How does a binder grip a surface crowded with negative charge? The target here is a phage protein, and the site spans helices and a loop rich in aspartate and glutamate, with a few hydrophobic side chains and arginines among them. Burying these charged groups costs them their water, so a binder must offer something in exchange.

The target's sequence is: MTREEMIKIIIKMYNETAEALEKADKEYNNDKKNAKKREVYRYVAAQEAVLNDLCYELEIDDLIDDGLDDEEK

The starting binder, a nanobody, is: QVQLAESGGGLVQPGGSLRLSCSASGGGFGLYSLGWYRQAPGKQRELVASIEAGLSGKTNYADSVKGRFTISRDNVEKRVYLEMNNLKPEDTAVYYCNAVRKEEEYWGQGTQVTVSS

A model of the two together, with the target as the first chain:
């Protein structure tokens, strides 16, 4: 497995986790007294926190926010 | 994009303590270096403390606050804290939370800390 292939896997995991966190954040913020929704939010937030550290340490965090496959900027 | 909101400021006597909190919204919190700055009336905004992103979590402090202030972060709750002990009148200022990543920089609205007898 090449470095590029490994990076693509990590970015995919990050993007999927970021989407899950956005959904969990919205659901929790719409029902903040719900202990189960808070638990789901914290679980996904912990996953994102680990992936943020990984992407930062590998110096690939620009790839998750830059939109390299899209002409956005 | 990140939105930052400070809390925990107030009036305290010399020698007292306060804990400032800054809540962040938005994704990628762990990718940001975080900091506390302060600005007293008629003075330039100055760095008080910073904490780097990543596993190292390296902290930096202004000489005037070393040993009295402690910065920390919680990447799950998306918060950064400033624990301020042995406060002095010269610590009186508006304290701002800051998040920096590459060309991105975000600021909170600030919280007033007043140290007075």

Numbering runs sequentially along each chain rather than by an antibody scheme. Nothing here is measured in a lab: every structure and outcome is computed. Mutations are always in the binder, and each variant is compared with the parent, the best design so far.

Does R101→F, in CDR3, reduce the binder's affinity for the target? Yes, the predicted loss is large. R101 forms salt bridges with the target's D61 and D65 and a hydrogen bond to the backbone of D61. Phenylalanine can do neither, which probably explains why no reliable complex emerges.

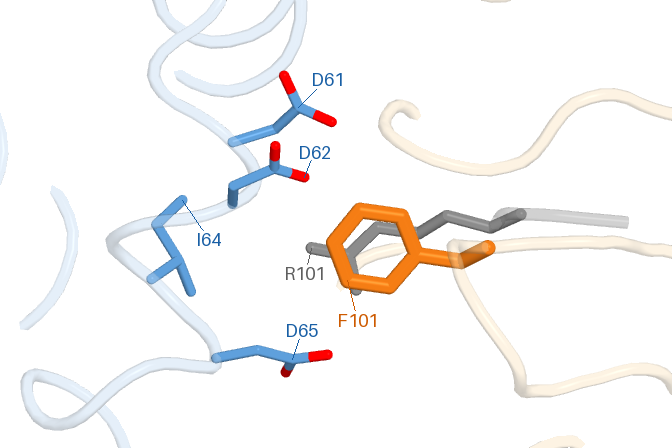
R101→F beside the target's D61, D62, I64 and D65, with the old side chain gray, the new one orange and target residues blue. Dashes in these pictures mark polar contacts in a single prediction; the text goes by what most predictions agree on, which may be fewer bonds.

Does G28→A + G30→E + L31→D + A53→Y damage binding? It does; predicted binding suffers badly, and the placement becomes uncertain. In the parent, G28's backbone bonds to the target's E48, G30 grazes its N52 and D53, L31 rests against its N52, Y56, D61 and I64, and A53 meets its Y56. Bringing two CDR1 carboxylates to an acidic surface is a plausible cause, though no mutation is isolated.

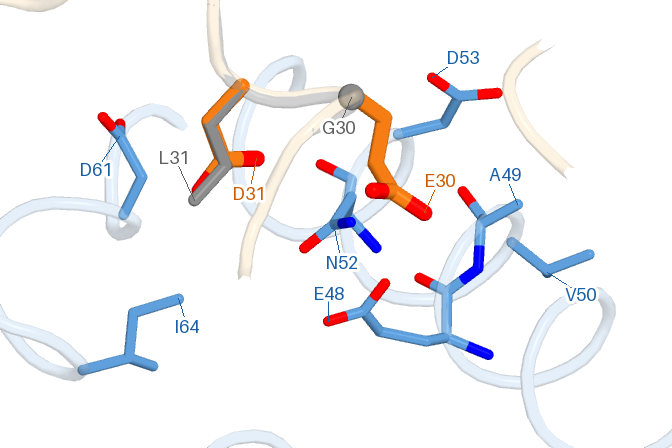
L31→D and G30→E, laid onto the parent's pose, near the target's E48, N52, D53, D61 and I64.

Is Y32→K + L55→R + E104→N expected to keep, gain or lose binding? It is likely to lose binding. K32 reaches the target's Y56, and N104 removes a like charge near its D65. In CDR2, R55 keeps leucine's backbone bond to the target's E57 but not its packing on D53 and E57. The binder shifts, gaining some CDR1 contacts and losing others, so blame is hard to assign.

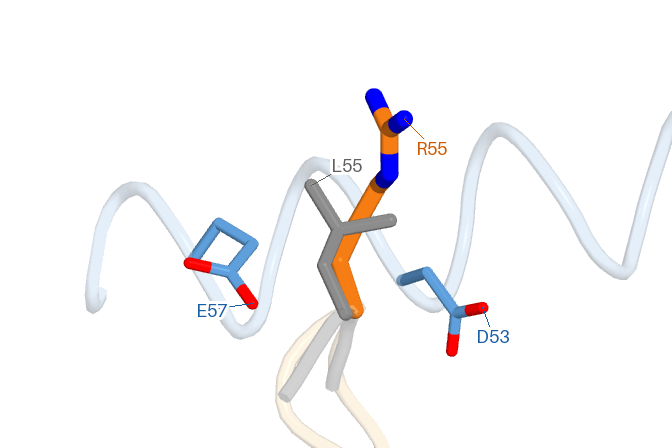
L55→R with the target's D53 and E57.

After G28→P + L55→F + R101→L, does the binder attach better? No, it is predicted to attach far less well, with no dependable pose. Proline constrains a backbone that bonds to the target's E48, and phenylalanine adds bulk by its E57. Losing R101's charge again may be explanation enough.

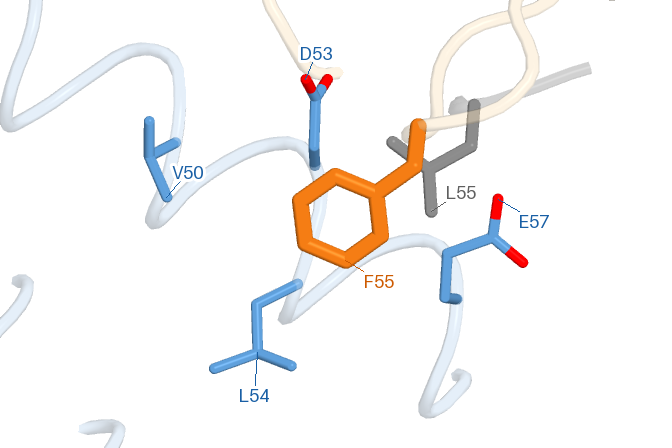
L55→F with the target's V50, D53, L54 and E57.

Does G26→L + Y32→K + L34→M + Y106→K reduce affinity? No, it raises predicted affinity, and this variant becomes the parent. None of the four old residues holds a steady contact. In a shifted pose, L26 lies against the target's L21, E22 and D25, while K32 meets its Y56 and pairs with D61 and D62. K106 pairs with the target's D70; M34 makes no lasting contact. The binder's E52 and G54 also gain hydrogen bonds, to the target's Y56 and D53 respectively. New packing and complementary charge probably share the credit, since K32 also appears in an earlier variant that loses ground.

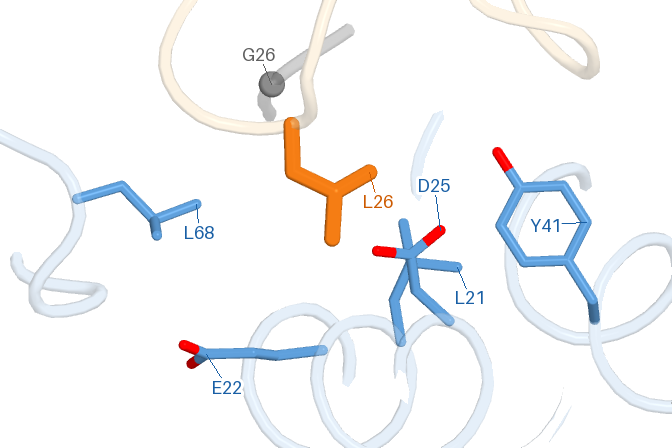
G26→L with the target's L21, E22, D25, Y41 and L68.

Assess whether G54→N + L55→R + K102→L damages binding. It does; modelled binding falls sharply and the pose is unresolved. The parent's K102 touches the target's D62, bonds to the backbone of its I64 and forms a salt bridge with its D69. Leucine cannot supply those polar links, although replacing G54 may hurt too.

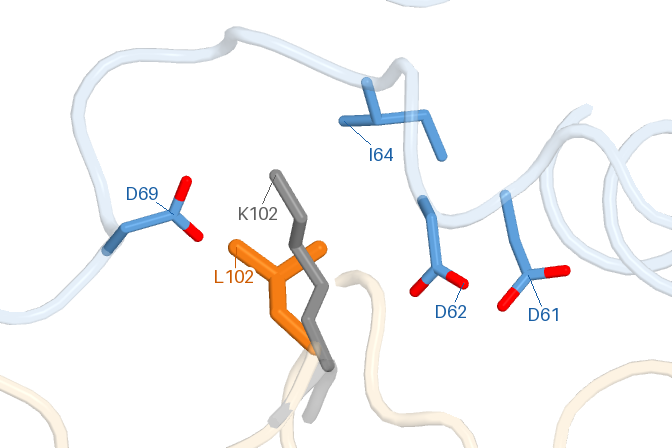
K102→L, laid onto the parent's pose, near the target's D61, D62, I64 and D69.

Should E103→K, in CDR3, keep, gain or lose binding? It is likely to gain binding, and it is carried forward. Neither residue touches the target steadily, so direct contacts do not explain this. Reversing a negative charge may improve longer-range attraction to the acidic surface.

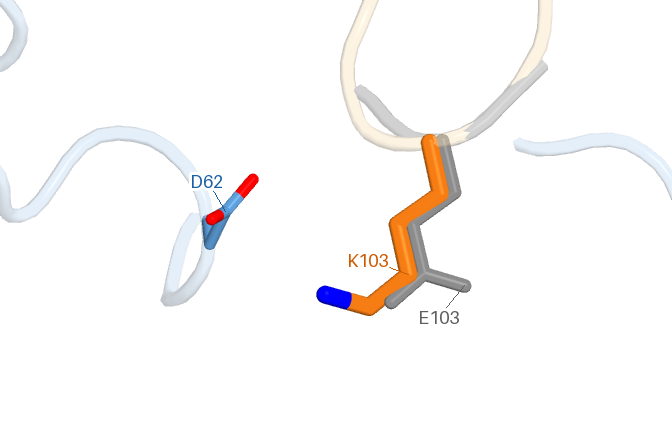
E103→K with the target's D62.

Does the binder attach better after L55→R + S56→E + G57→Q? Yes, it is predicted to, and this variant is the new parent. R55 retains the backbone bond to the target's E57 but gives up leucine's packing there. The binder's E56 and Q57 make no stable contact, and the old serine only brushes the target. The contacts leave the gain unexplained, but they show that R55, present in two earlier setbacks, can be accommodated.

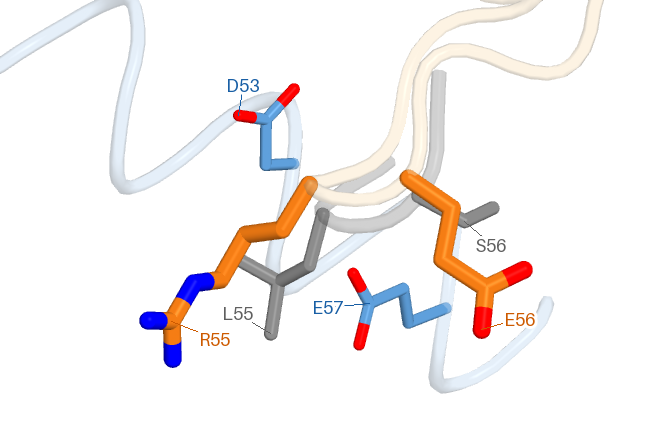
L55→R and S56→E with the target's D53 and E57.

Does K32→Y + R55→L + K103→E reduce affinity? Yes, the predicted reduction is large. These reversions remove positive charge, including K32's salt bridges to the target's D61 and D62. L55 recovers its packing, but the binder shifts, regaining contacts of the starting design while L26 leaves the target's L21, E22 and D25. Having leucine at 26 is apparently not enough to hold that arrangement.

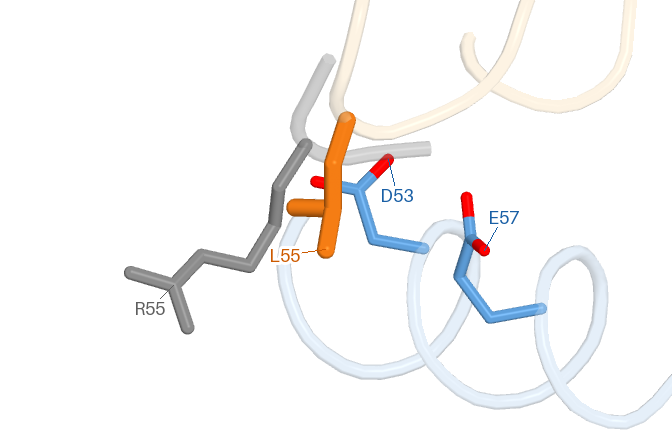
R55→L with the target's D53 and E57.

Assess whether A53→R, in CDR2, damages binding. It does; predicted binding suffers greatly. Like alanine, arginine touches the target's Y56, and it adds hydrogen bonds to the target's N52 and A49 backbone and a salt bridge to its D53. The binder's N75 loses contact with that A49. The added bonds do not explain a loss; perhaps a bulky residue crowds a spot suited to a small one.

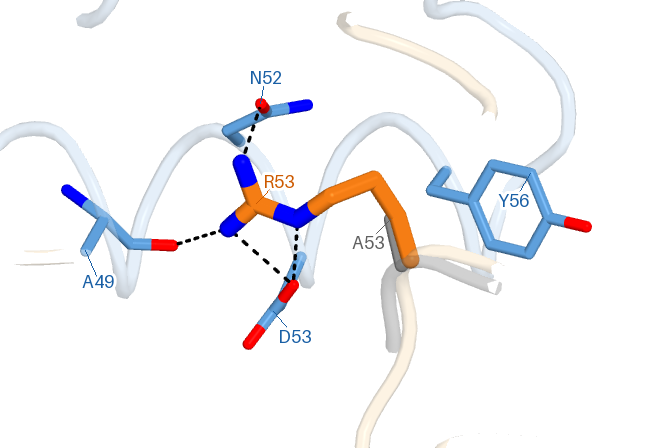
A53→R with the target's A49, N52, D53 and Y56.

Is G54→Y expected to keep, gain or lose binding? It is likely to lose a great deal. Glycine's backbone bond to the target's D53 gives way to tyrosine packing on its A49. The binder moves, and L26 loses its patch. Glycine probably allows a close approach that a side chain obstructs.

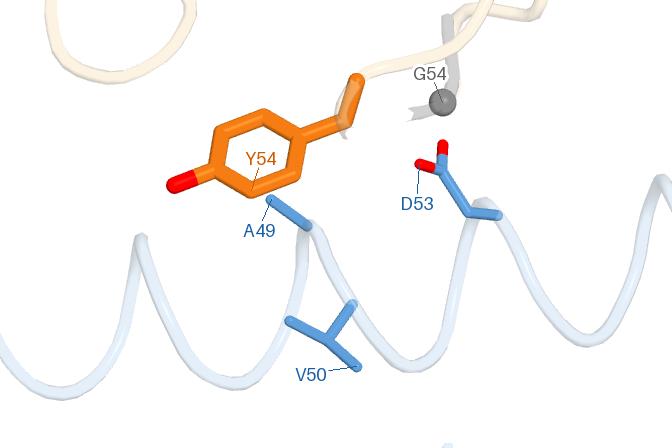
G54→Y, with the parent laid onto the new pose, near the target's A49, V50 and D53.

After K32→V, does the binder attach better? No, the prediction is much weaker attachment. Lysine's salt bridges to the target's D61 and D62 and its contact with Y56 are exchanged for valine touching the target's L68. Again the pose shifts and L26 disengages. This single mutation suggests that K32's reach and charge anchor the whole arrangement.

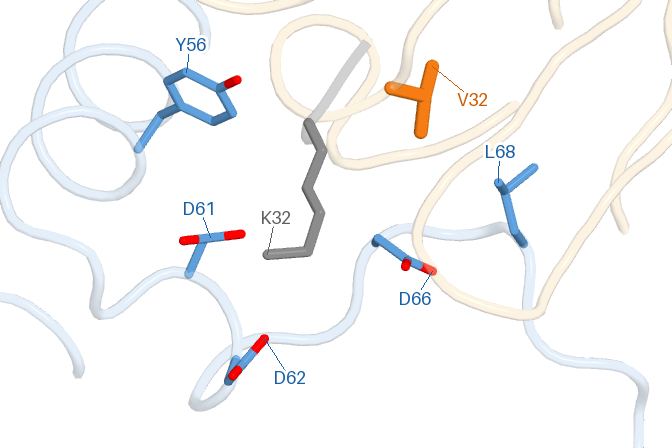
K32→V with the target's Y56, D61, D62, D66 and L68.

Does K32→R + E52→I + G54→N + R101→N reduce affinity? Yes, computed affinity drops steeply, with no trustworthy pose. I52 cannot hydrogen-bond to the target's Y56, and N101 lacks the charge with which R101 now pairs with the target's D66 and D69. With G54 also replaced, this says little about whether arginine could serve at 32.

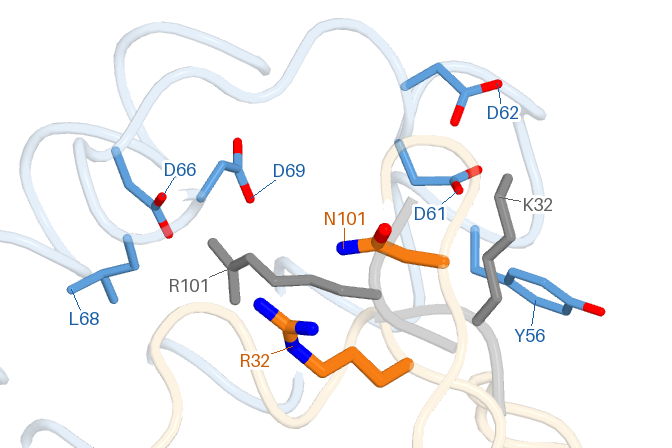
K32→R and R101→N, laid onto the parent's pose, near the target's Y56, D61, D62, D66, L68 and D69.

Does E52→W + A53→F + K102→Y damage binding? It does; predicted binding suffers heavily, and no convincing complex forms. Two large rings replace residues that fit against the target's Y56, and tyrosine cannot reproduce K102's salt bridge to its D69. Crowding, lost charge or both could be responsible.

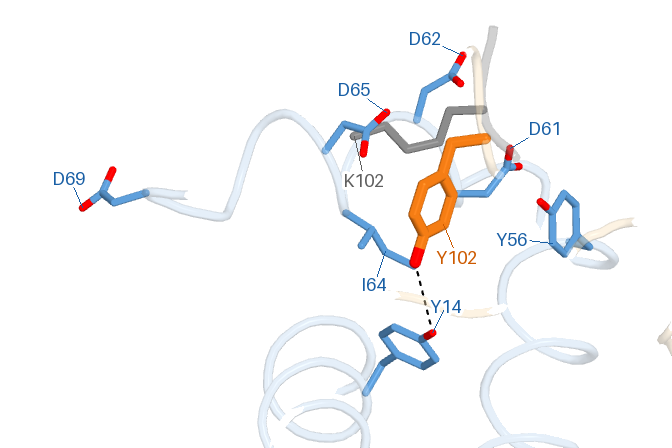
K102→Y with the target's Y56, D61, D62, I64, D65 and D69.

Should L26→R + K32→S + G54→Y + K102→Y keep, gain or lose binding? A large loss is likely, and the binder finds no settled position. Both lysines that pair with target aspartates are gone, and a charge replaces the leucine beside the target's L21. G54→Y is harmful even alone, so the other mutations cannot be judged separately.

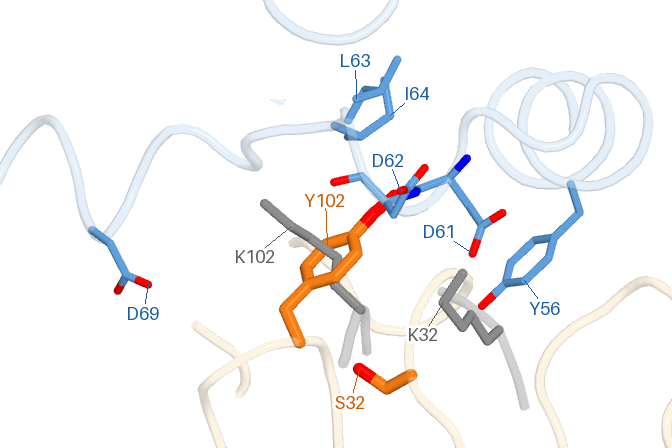
K102→Y and K32→S with the target's Y56, D61, D62, I64 and D69.

Does the binder attach better after K32→N + R55→K + K102→E? No, it is modelled to attach far less well. K55 preserves the backbone bond to the target's E57. N32, however, loses lysine's contacts, and E102 puts a negative charge near the target's D61 and D62. Lost attraction and added repulsion are the likely causes.

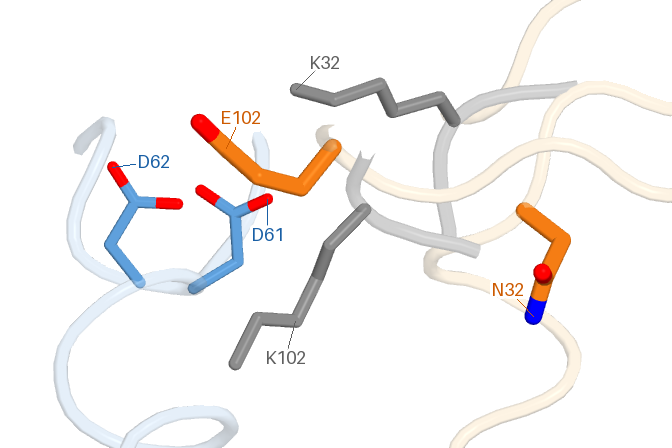
K102→E and K32→N, with the parent laid onto the new pose, near the target's D61 and D62.

Does E52→D reduce affinity? No, it leaves predicted affinity about as it is, and the parent is retained. The shorter acid keeps the hydrogen bond to the target's Y56 but loses the packing, while the binder's N75 leaves the target's A49. The hydrogen bond seems to matter more than either lost contact.

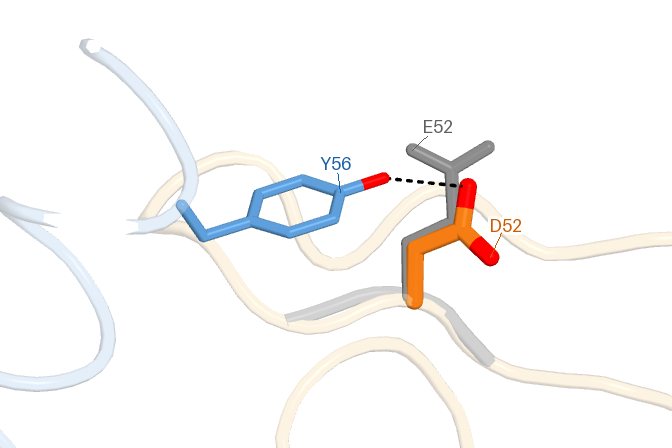
E52→D with the target's Y56.

The best design overall carries G26→L + Y32→K + L34→M + L55→R + S56→E + G57→Q + E103→K + Y106→K. Its interface is modelled with confidence, and it is predicted to bind far better than the starting nanobody.

Its sequence is: QVQLAESGGGLVQPGGSLRLSCSASLGGFGLKSMGWYRQAPGKQRELVASIEAGREQKTNYADSVKGRFTISRDNVEKRVYLEMNNLKPEDTAVYYCNAVRKKEEKWGQGTQVTVSS

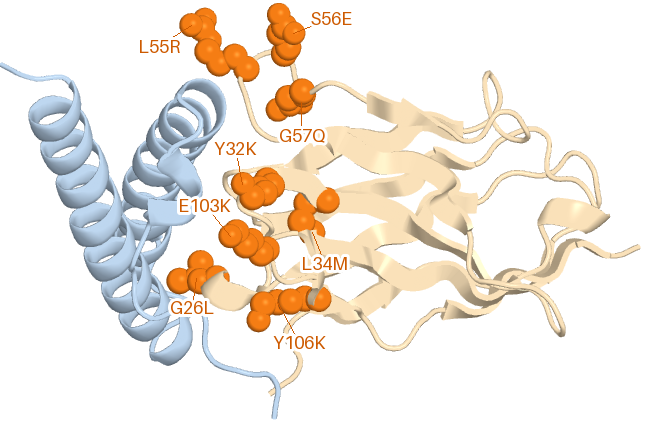
The final complex, with the target pale blue, the binder pale orange and side chains that differ from the start as orange spheres.

What, then, does this target want? The predictions favor long, positive side chains facing its aspartates: the binder's K32 for D61 and D62, R101 for D66 and D69, and K102 for D69. Lysine at 103 also helps, without a firm contact. They favor a close-fitting CDR2, with a hydrogen-bonding acid at 52 and alanine at 53 against the target's Y56, glycine at 54 by its D53, and a backbone bond from 55 to its E57.

In the preferred model, the binder's L26 and L31 supply hydrophobic contact with the target's L21 and I64, respectively. Framework residues contribute too, though they go untested: V76 packs on the target's R42 and A46, E77 pairs with its R38 and R42, and K78 with its E48. The predictions argue against removing the positive charge at 32, 101 or 102, placing acids beside the target's aspartates, and adding bulk at 53 or 54, even when that bulk brings new contacts.